# Reshaping a Nanobody Interface, One Substitution at a Time

The target is a lipoprotein from the bacterium *Neglectibacter timonensis*, and the sequence used may be a single domain of it. The binder is a nanobody of 121 residues, numbered here simply by position along the chain. Structures and outcomes alike are computed: a prediction model judges each interface, and nothing has been measured in a laboratory.

Target sequence: MMKKSYFSLFLLTAALLLTGCAADKSAGPELRTYAYTASEEPVKPTLQFQEDGQFQFSYSVLSSQILCGAYEVQDDSLLLKAEGDSGIYVFRLNGEFLTFDAKASPKLPGFASIPDGAVFR

Starting nanobody sequence: QVQLVESGGGSVQAGGSLRLSCAASGVVSRISVLGWFRQAPGKQREFVAAIDTATGKTYYADSVKGRFTITRDNAKNTMYLQMDSLKPEDTAVYYCNAAVRLEEYIHRQYWGQGTQVTVSS

Predicted complex (target, then binder):
């Protein structure tokens, strides 16, 4: 009987094969720190994602605030829902990179030097 | 680990001057930015001034430009804030801050205990 016992190896491999087309390899960002490496600031802006679905967006060392909250992915848009009614910051998922969408995001303070299209890698 | 010790705070009449000092010790070779922040009663902590330790470039909040000067003595790992033309609105606890590089794009901020500056009319 195929179903009953082949079992452990077969189940592992069959499950992988049967669910492979549903894999969400591009569903979200990597759980690491992305940096706007082209920044001329001494401490570069960073975006970090955590296992619990939280983010930290440090847009400038000259700010006493780091934006924190939950993130969500909709198609290839990454939505950072900042706590304290600080708005929703939008990035685009581009494979290994995140691209800042300044037009879809709240305006950052003038001392934050992050232009539209800034690549976080 | 970095330790920061402020000194030089006190009381002064409007129009007066004070000079704050911040001595840094510990792993000071990895400090990327030294700066001053302040917090007045009932307000959020706000940026005052900073210096890039590699280039010497300085940064100032608009509210203090032309009145405050940040300098650094590299030999002593000490940063200073010369505060001239003080106003009652400058009354706050002033904190020394260091952004210390842990890895290529990862920094940790360290804070001093704070020193009170009081400007009376």
């Amino acid at each position: 009987m195929m179903k009953k016992s082949y079992f452990s190896l077969f189940l592992l491999t069959a499950a992988l094969l049967l669910t492979g087309c549903a894999a969400d390899k591009s569903a979200g960002p990597e759980l690491r720190t992305y940096a706007y490496t082209a920044s001329e600031e001494p401490v570069k802006p960073t975006l970090q994602f955590q296992e619990d679905g939280q983010f930290q967006f440090s847009y400038s060392v000259l700010s006493s605030q780091i934006l924190c909250g939950a993130y969500e992915v909709q198609d290839d848009s990454l939505l950072l829902k900042a706590e304290g009614d600080s708005g929703i910051y939008v990035f685009r998922l581009n494979g290994e990179f995140l691209t800042f969408d300044a037009k879809a995001s709240p305006k950052l303070p003038g001392f934050a030097s992050i232009p539209d299209g800034a690549v976080f890698r | 680990q970095v330790q920061l010790v402020e000194s030089g705070g006190g009381s002064v009449q409007a129009g007066g001057s004070l000079r704050l000092s911040c001595a840094a010790s510990g792993v000071v070779s990895r400090i990327s930015v030294l700066g001053w922040f302040r917090q007045a009663p009932g307000k959020q902590r706000e940026f005052v001034a900073a210096i890039d330790t590699a280039t010497g470039k300085t940064y100032y909040a608009d509210s203090v430009k032309g009145r405050f000067t940040i300098t650094r003595d590299n030999a002593k790992n000490t940063m200073y804030l010369q505060m001239d033309s003080l106003k009652p609105e400058d009354t706050a606890v002033y904190y020394c801050n260091a952004a210390v590089r842990l890895e290529e794009y990862i920094h940790r901020q360290y804070w001093g205990q704070g020193t009170q500056v009081t400007v009376s009319s």

In the starting model, the nanobody sits on two neighbouring stretches of the target. One runs from Ala35 to Lys44. Here the binder's Val33 (CDR1) and Asp52 (CDR2) rest against the target's Pro42, while CDR3 supplies Tyr105, which covers Ala35, Thr37 and Lys44, and His107, which meets Val43. The other stretch is a loop around Leu62 to Gln65. The binder's framework residues Phe37 and Phe47 and its CDR2 residue Tyr59 gather around Leu62, Gln44 hydrogen-bonds to Gln65, and the backbone of Arg45 hydrogen-bonds to Ser64.

Each round makes one or two substitutions in the parent, meaning the best design so far. A substitution is carried forward only if computed binding improves.

## Round 1: D52N and Q109N

Two binder residues change together. Asp52, in CDR2, lies against the target's Pro42, and D52N removes its charge while keeping its size. Gln109, near the end of CDR3, only grazes Val61, and Q109N shortens it.

Computed binding goes down by a large margin, and the parent is unchanged. The model no longer settles on a dependable placement for the complex, so the new contacts cannot be read. Nor can the pair be separated: either substitution, or both, could be responsible.

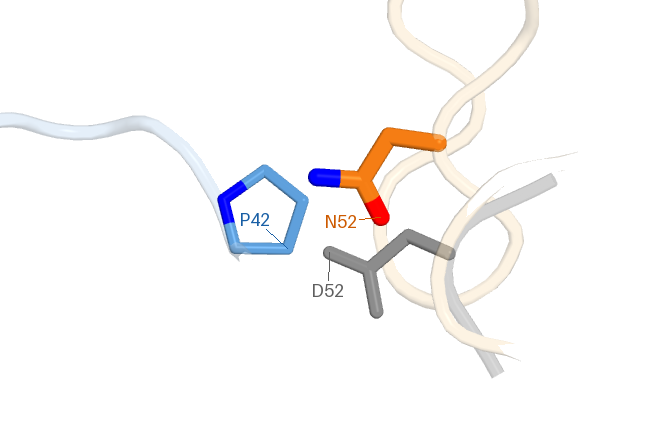
Close-up of D52N, with the old side chain in gray, the new one in orange and the target's Pro42 in blue. These views use one predicted model apiece and draw its polar contacts as dashes; the text goes by what most predictions agree on, which may be fewer bonds.

## Round 2: Y105S

Tyr105 sits in CDR3, its broad ring lying across the target's Ala35, Thr37 and Lys44. Y105S replaces that ring with a very small polar side chain.

Again computed binding drops sharply, and the parent stays. The complex loses its well-defined placement. A likely reason is size: serine is too small to cover the surface that tyrosine covered.

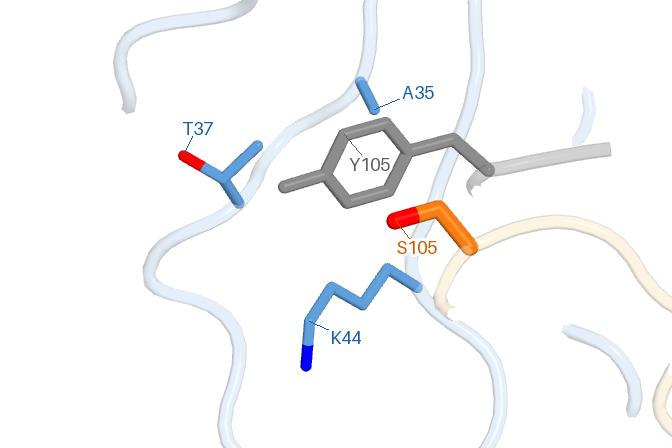
Close-up of Y105S beside the target's Ala35, Thr37 and Lys44.

## Round 3: Y59R and A99Y

Tyr59, in CDR2, rests on the target's Leu62. Ala99, in CDR3, makes only slight contact with Val43 and Val61. Y59R trades an aromatic ring for a long, positively charged chain, and A99Y trades a tiny side chain for a large aromatic one.

This time computed binding goes up, and both substitutions enter the parent. Arg59 keeps its contact with Leu62, forms a salt bridge with the target's Glu41 and hydrogen-bonds to the backbone of the target's Phe111. Tyr99 now lies firmly against Val43 and Val61. Opposite charges at one position and added aromatic surface at the other both look favorable, but this round cannot divide the credit.

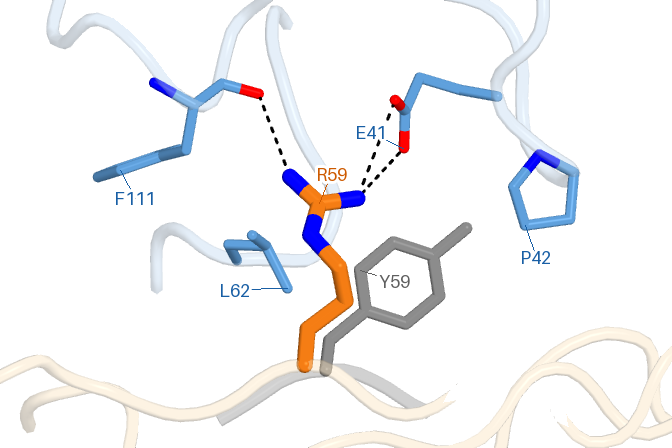
Close-up of Y59R with the target's Glu41, Pro42, Leu62 and Phe111.

## Round 4: R59A

Arg59 now bridges to the target's Glu41, covers Leu62 and reaches the backbone of Phe111. R59A cuts the side chain back to a single carbon.

Computed binding goes down, so Arg59 remains in the parent. Alanine retains only a trace of contact with Leu62, and the binder's nearby Phe37 loses its own contact with that leucine. The likely reason is the loss of both charge and reach. Because this substitution is made alone, it indicates that Arg59 itself matters in the current parent.

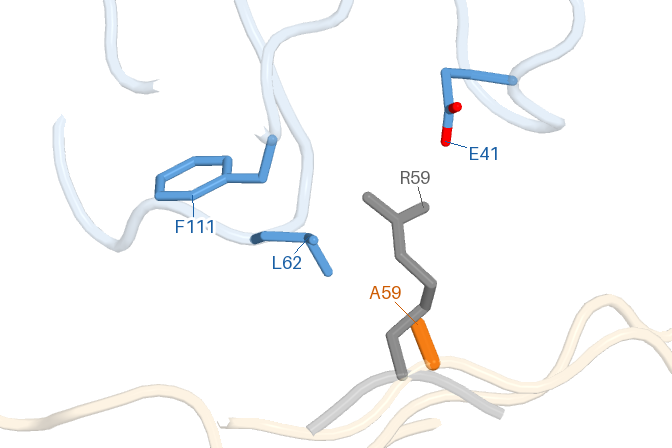
Close-up of R59A with the target's Glu41, Leu62 and Phe111.

## Round 5: Y105K

The same CDR3 tyrosine that covers Ala35, Thr37 and Lys44 is changed again. Y105K keeps a long side chain but swaps the aromatic ring for a positive charge.

The result is a steep fall in computed binding, and the parent stands. Lys105 still touches Ala35 and gains a hydrogen bond to the backbone of the target's Arg121, but it loses Thr37 and Lys44 and comes close to the target's Arg32. Repulsion between like charges, along with the missing ring, probably outweighs the new hydrogen bond.

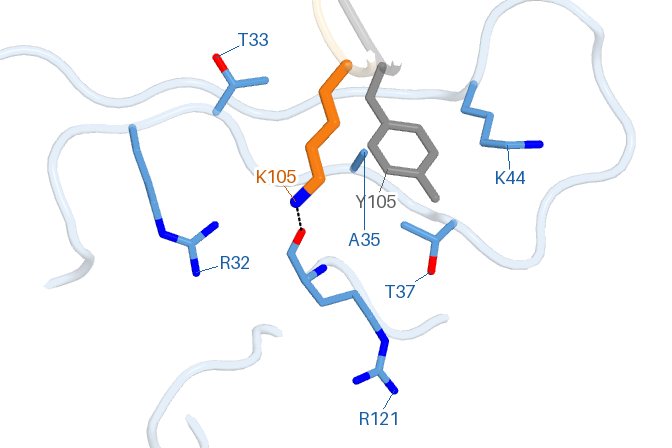
Close-up of Y105K with the target's Arg32, Thr33, Ala35, Thr37, Lys44 and Arg121.

## Round 6: D52L

Asp52 still rests against the target's Pro42. D52L offers that proline a greasy side chain of similar size in place of a charged one.

Computed binding falls far below the parent's, and the aspartate is retained. Leu52 does touch Pro42, but the binder's Val33 loses its contact with the same proline, and Gln44 loses its hydrogen bond to Gln65. Losing the negative charge may matter, though no charged partner for Asp52 appears among the contacts, so they leave the size of the drop unexplained.

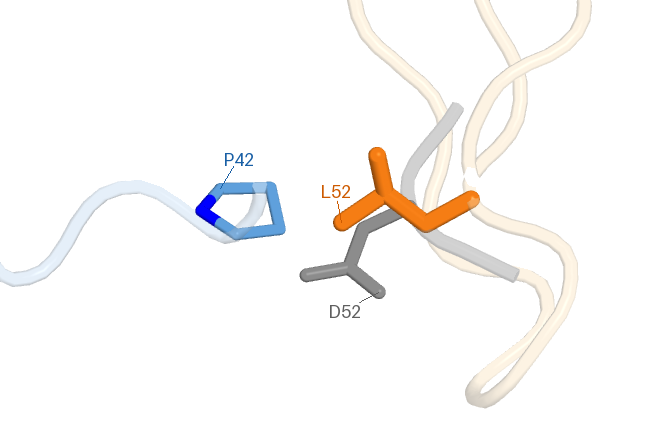
Close-up of D52L beside the target's Pro42.

## Round 7: Y99K

Tyr99, in CDR3, lies against the target's Val43 and Val61. Y99K puts a flexible, charged chain where the aromatic ring was.

Down goes computed binding, and by a lot; Tyr99 stays. On paper the contacts look healthy: Lys99 still meets both valines, Val33 gains contact with Val61, and Trp111 gains contact with Ser64. The chemistry offers a plausible reason, since a charged group is poorly suited to a surface made by two greasy valines.

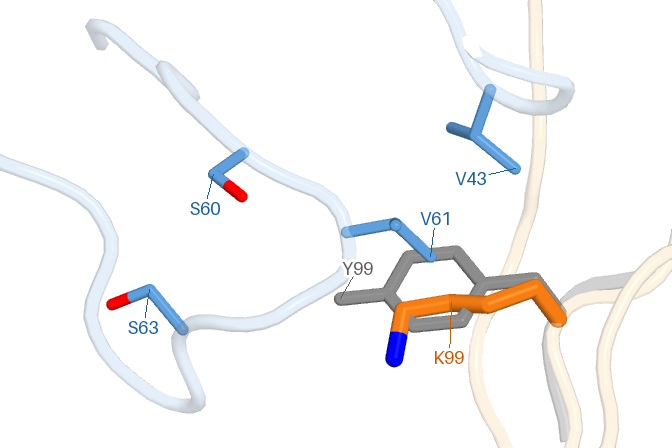
Close-up of Y99K with the target's Val43, Ser60, Val61 and Ser63.

## Round 8: Q109R

In the current parent, Gln109 has no steady contact with the target. Q109R gives this CDR3 position a longer, positively charged side chain.

Computed binding goes up, and Arg109 joins the parent. Its side chain hydrogen-bonds to the backbone of the target's Ser64 and lies against Ile66. Greater length is the likely advantage, letting the residue reach a part of the loop that glutamine did not hold.

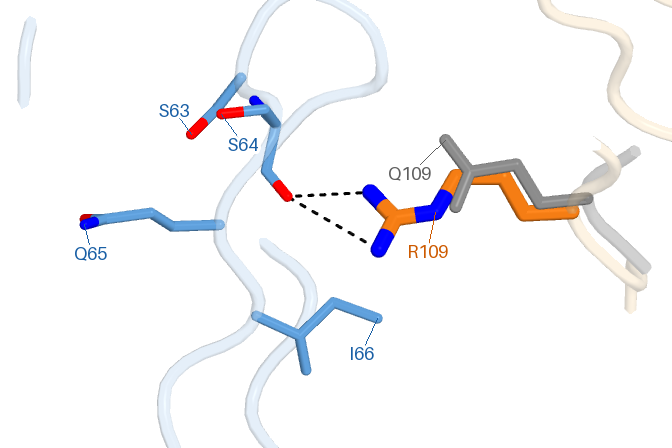
Close-up of Q109R with the target's Ser63, Ser64, Gln65 and Ile66.

## Round 9: D52Y and Y99F

Asp52 touches the target's Pro42, and Tyr99 covers Val43 and Val61. D52Y introduces a large ring in CDR2, while Y99F removes only the hydroxyl from the CDR3 ring.

Taken together, the two lower computed binding, and neither is kept. Tyr52 rests on Pro42 and hydrogen-bonds to Glu41, but Phe99 keeps only Val61. Elsewhere, Val33 loses Pro42, and Arg109 loses both Ser64 and Ile66. Those losses plausibly outweigh the new hydrogen bond, although the pair leaves the responsible substitution uncertain.

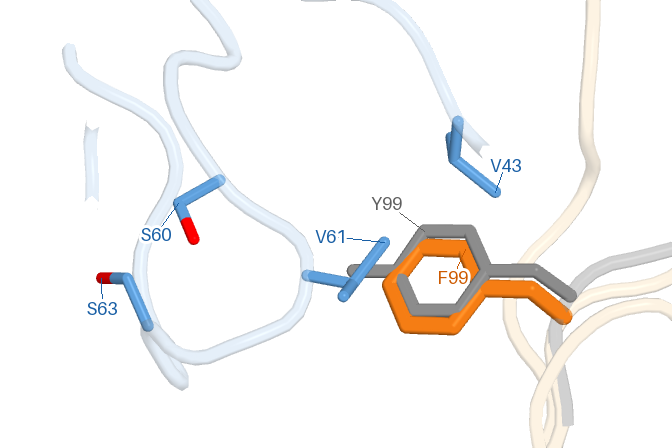
Close-up of Y99F, one of this round's two substitutions, with the target's Val43, Ser60, Val61 and Ser63.

## Round 10: D52Y and R59K

D52Y returns, again replacing the aspartate that meets the target's Pro42. Its companion is R59K, which keeps the positive charge of the residue that bridges to Glu41 and covers Leu62.

The parent survives, as computed binding goes down. Tyr52 meets Pro42, but Val33 no longer does. Lys59 loses the salt bridge and keeps only faint contact with Leu62. Positive charge alone seems insufficient at position 59, though D52Y may share the blame.

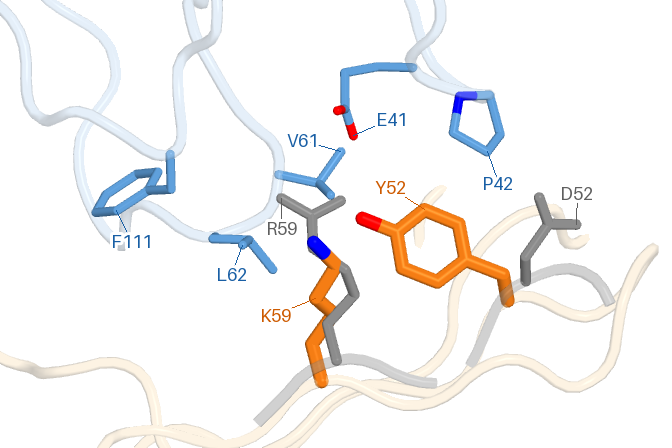
Close-up of R59K and D52Y with the target's Glu41, Pro42, Val61, Leu62 and Phe111.

## Round 11: R59Y

Arg59 pairs with the target's Glu41 and covers Leu62. R59Y restores the starting design's tyrosine, now surrounded by the later substitutions.

Computed binding drops heavily, so arginine stays. Tyr59 still rests on Leu62, but the salt bridge is gone, and the binder's Arg109 loses Ile66. The missing positive charge opposite Glu41 is the simplest explanation.

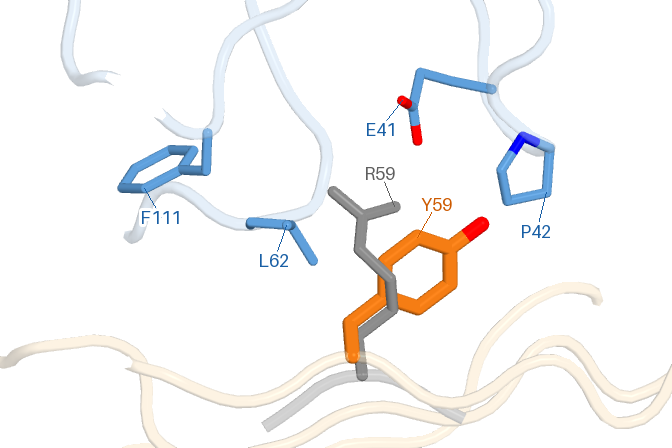
Close-up of R59Y with the target's Glu41, Pro42, Leu62 and Phe111.

## Round 12: S32L

Ser32, in CDR1, makes only passing contact with the target's Val43. S32L provides a larger, greasy side chain beside that valine.

Computed binding falls a long way, and the serine remains. Leu32 does settle against Val43, and Arg109 gains a hydrogen bond to the backbone of Val61. However, Ile106 loses Thr33, and Arg109 loses Ile66. The bulkier side chain may disturb CDR3, costing more than its own contact brings.

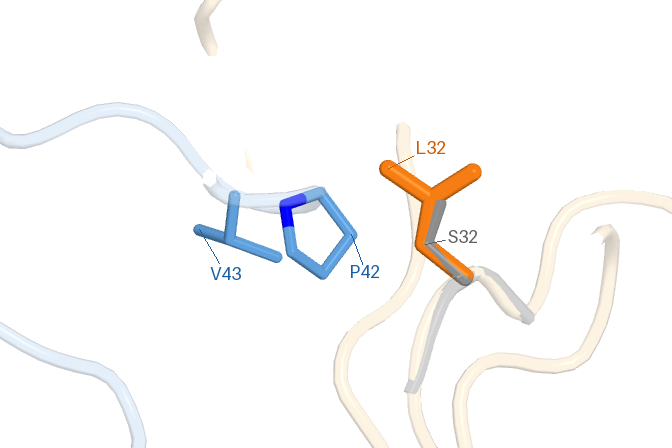
Close-up of S32L beside the target's Pro42 and Val43.

## Round 13: D52W

Asp52, the CDR2 residue against the target's Pro42, is replaced by the largest side chain of all in D52W.

Computed binding goes down, and the parent is kept. Trp52 covers both Pro42 and Val61, yet Val33 loses Pro42 and Tyr99 loses Val43. The big ring probably gains its surface at its neighbours' expense.

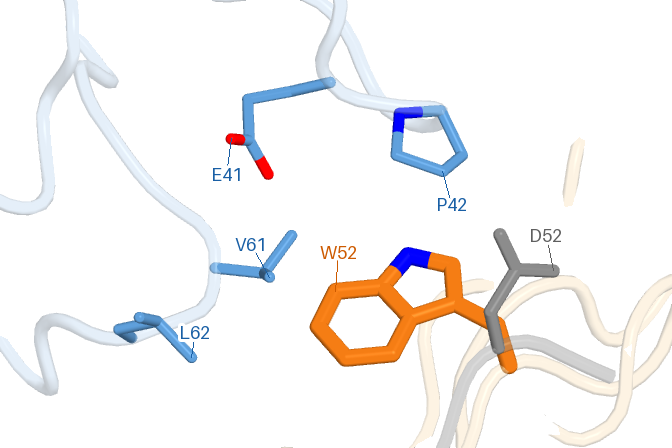
Close-up of D52W with the target's Glu41, Pro42, Val61 and Leu62.

## Round 14: Y99F

Here Y99F is tried alone. Tyr99 lies against the target's Val43 and Val61, and the substitution removes its hydroxyl but keeps the ring.

Computed binding is essentially unchanged, so the parent stays as it was. Phe99 holds both valines, although Arg109 loses its contacts with Ser64 and Ile66. The ring appears to matter more than the hydroxyl. This also makes D52Y the likelier source of the loss in Round 9.

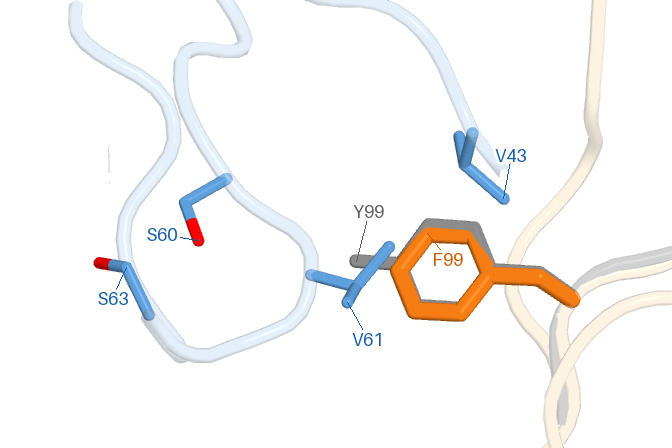
Close-up of Y99F, tried alone, with the target's Val43, Ser60, Val61 and Ser63.

## Round 15: V33I

Val33, in CDR1, rests against the target's Pro42. V33I adds one carbon to an already greasy side chain.

Computed binding goes down, and valine is retained. Ile33 makes the same contact with Pro42, so the contacts do not explain the loss. Slight crowding from the extra carbon is possible.

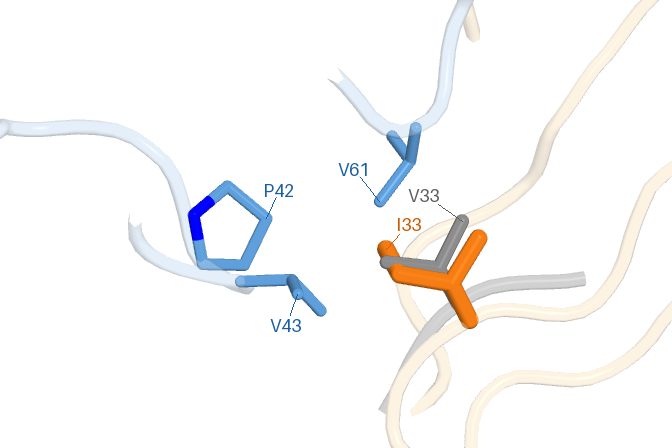
Close-up of V33I with the target's Pro42, Val43 and Val61.

## Round 16: A50N

Ala50, in CDR2, lies at the margin of the interface, just reaching the target's Leu62. A50N supplies a somewhat larger, polar side chain without a charge.

Computed binding goes up, and Asn50 enters the parent. Its contacts remain slight, touching Val61 as well as Leu62. The small increase in size may help, but these contacts hardly account for the gain.

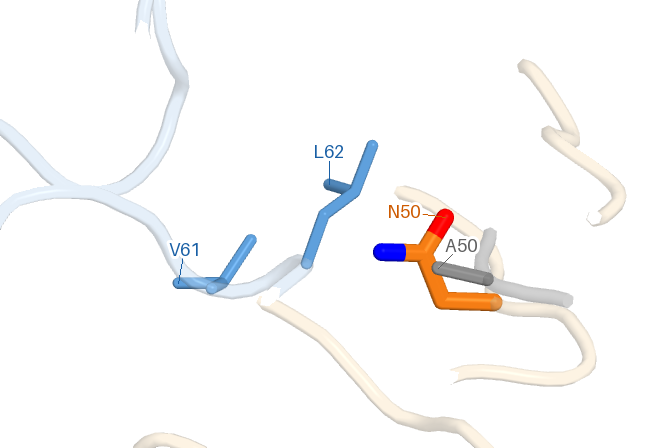
Close-up of A50N beside the target's Val61 and Leu62.

## Round 17: N50D

Asn50 lightly touches the target's Val61 and Leu62. N50D keeps nearly the same shape but adds a negative charge.

Computed binding goes down, and asparagine stays. Asp50 touches the same two residues, while Arg109 gains a hydrogen bond to the backbone of Ser63 and loses Ile66. A likely reason is that the new charge faces greasy neighbours and finds no partner on the target.

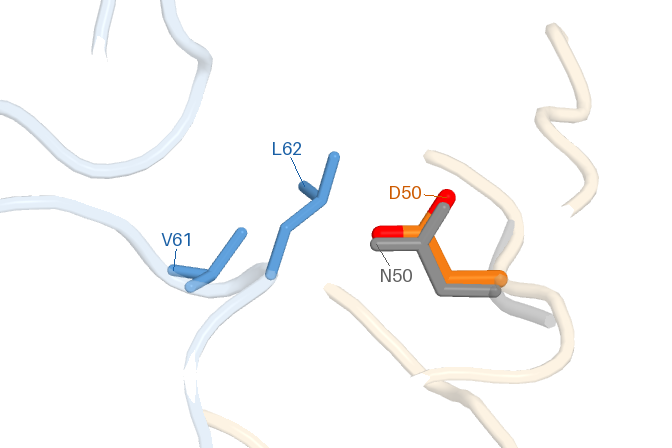
Close-up of N50D beside the target's Val61 and Leu62.

## The Final Design

The best design overall is the parent from Round 16, which carries Y59R, A99Y, Q109R and A50N. Its computed binding is far above that of the starting nanobody, and the model places it with confidence.

Final nanobody sequence: QVQLVESGGGSVQAGGSLRLSCAASGVVSRISVLGWFRQAPGKQREFVANIDTATGKTRYADSVKGRFTITRDNAKNTMYLQMDSLKPEDTAVYYCNAYVRLEEYIHRRYWGQGTQVTVSS

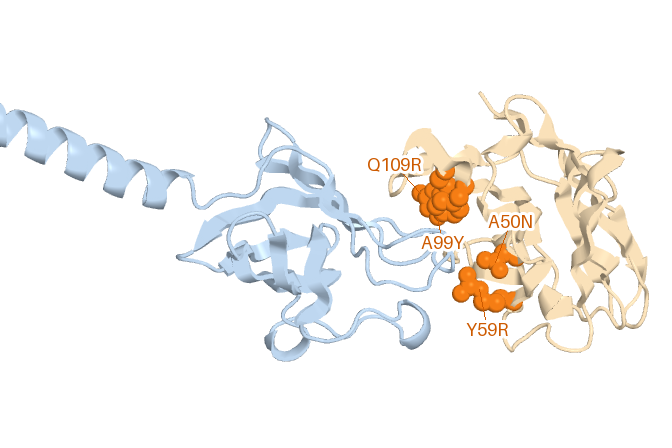
The whole final complex, with the target in pale blue, the binder in pale orange and the side chains that differ from the start shown as orange spheres.

## What This Target Wants from a Binder

The predictions favor a binder that combines aromatic cover with well-placed positive charge. At position 105, they favor tyrosine over the target's Ala35, Thr37 and Lys44; neither a small serine nor a charged lysine replaces it. At position 99, an aromatic ring suits Val43 and Val61, with tyrosine and phenylalanine about equal and lysine much worse.

Position 59 calls for arginine, which pairs with Glu41 while covering Leu62. Alanine and tyrosine both do worse there, and lysine looks weaker, though it was tried only alongside D52Y. At position 109, arginine is favored over glutamine for its reach to Ser64 and Ile66.

Near Pro42, restraint is favored. Aspartate at position 52 outperforms leucine and tryptophan, while the asparagine and tyrosine results are clouded by accompanying substitutions. Valine at 33 and serine at 32 are better left alone than enlarged. At position 50, neutral asparagine is preferred to alanine or aspartate, for reasons the contacts leave open.

The framework residues Phe37, Arg45 and Phe47 also line the interface, as does His107 in CDR3, but none was varied, so their importance is untested. The broader caution is that a new contact is no guarantee of better computed binding: several substitutions gained one while losing others nearby.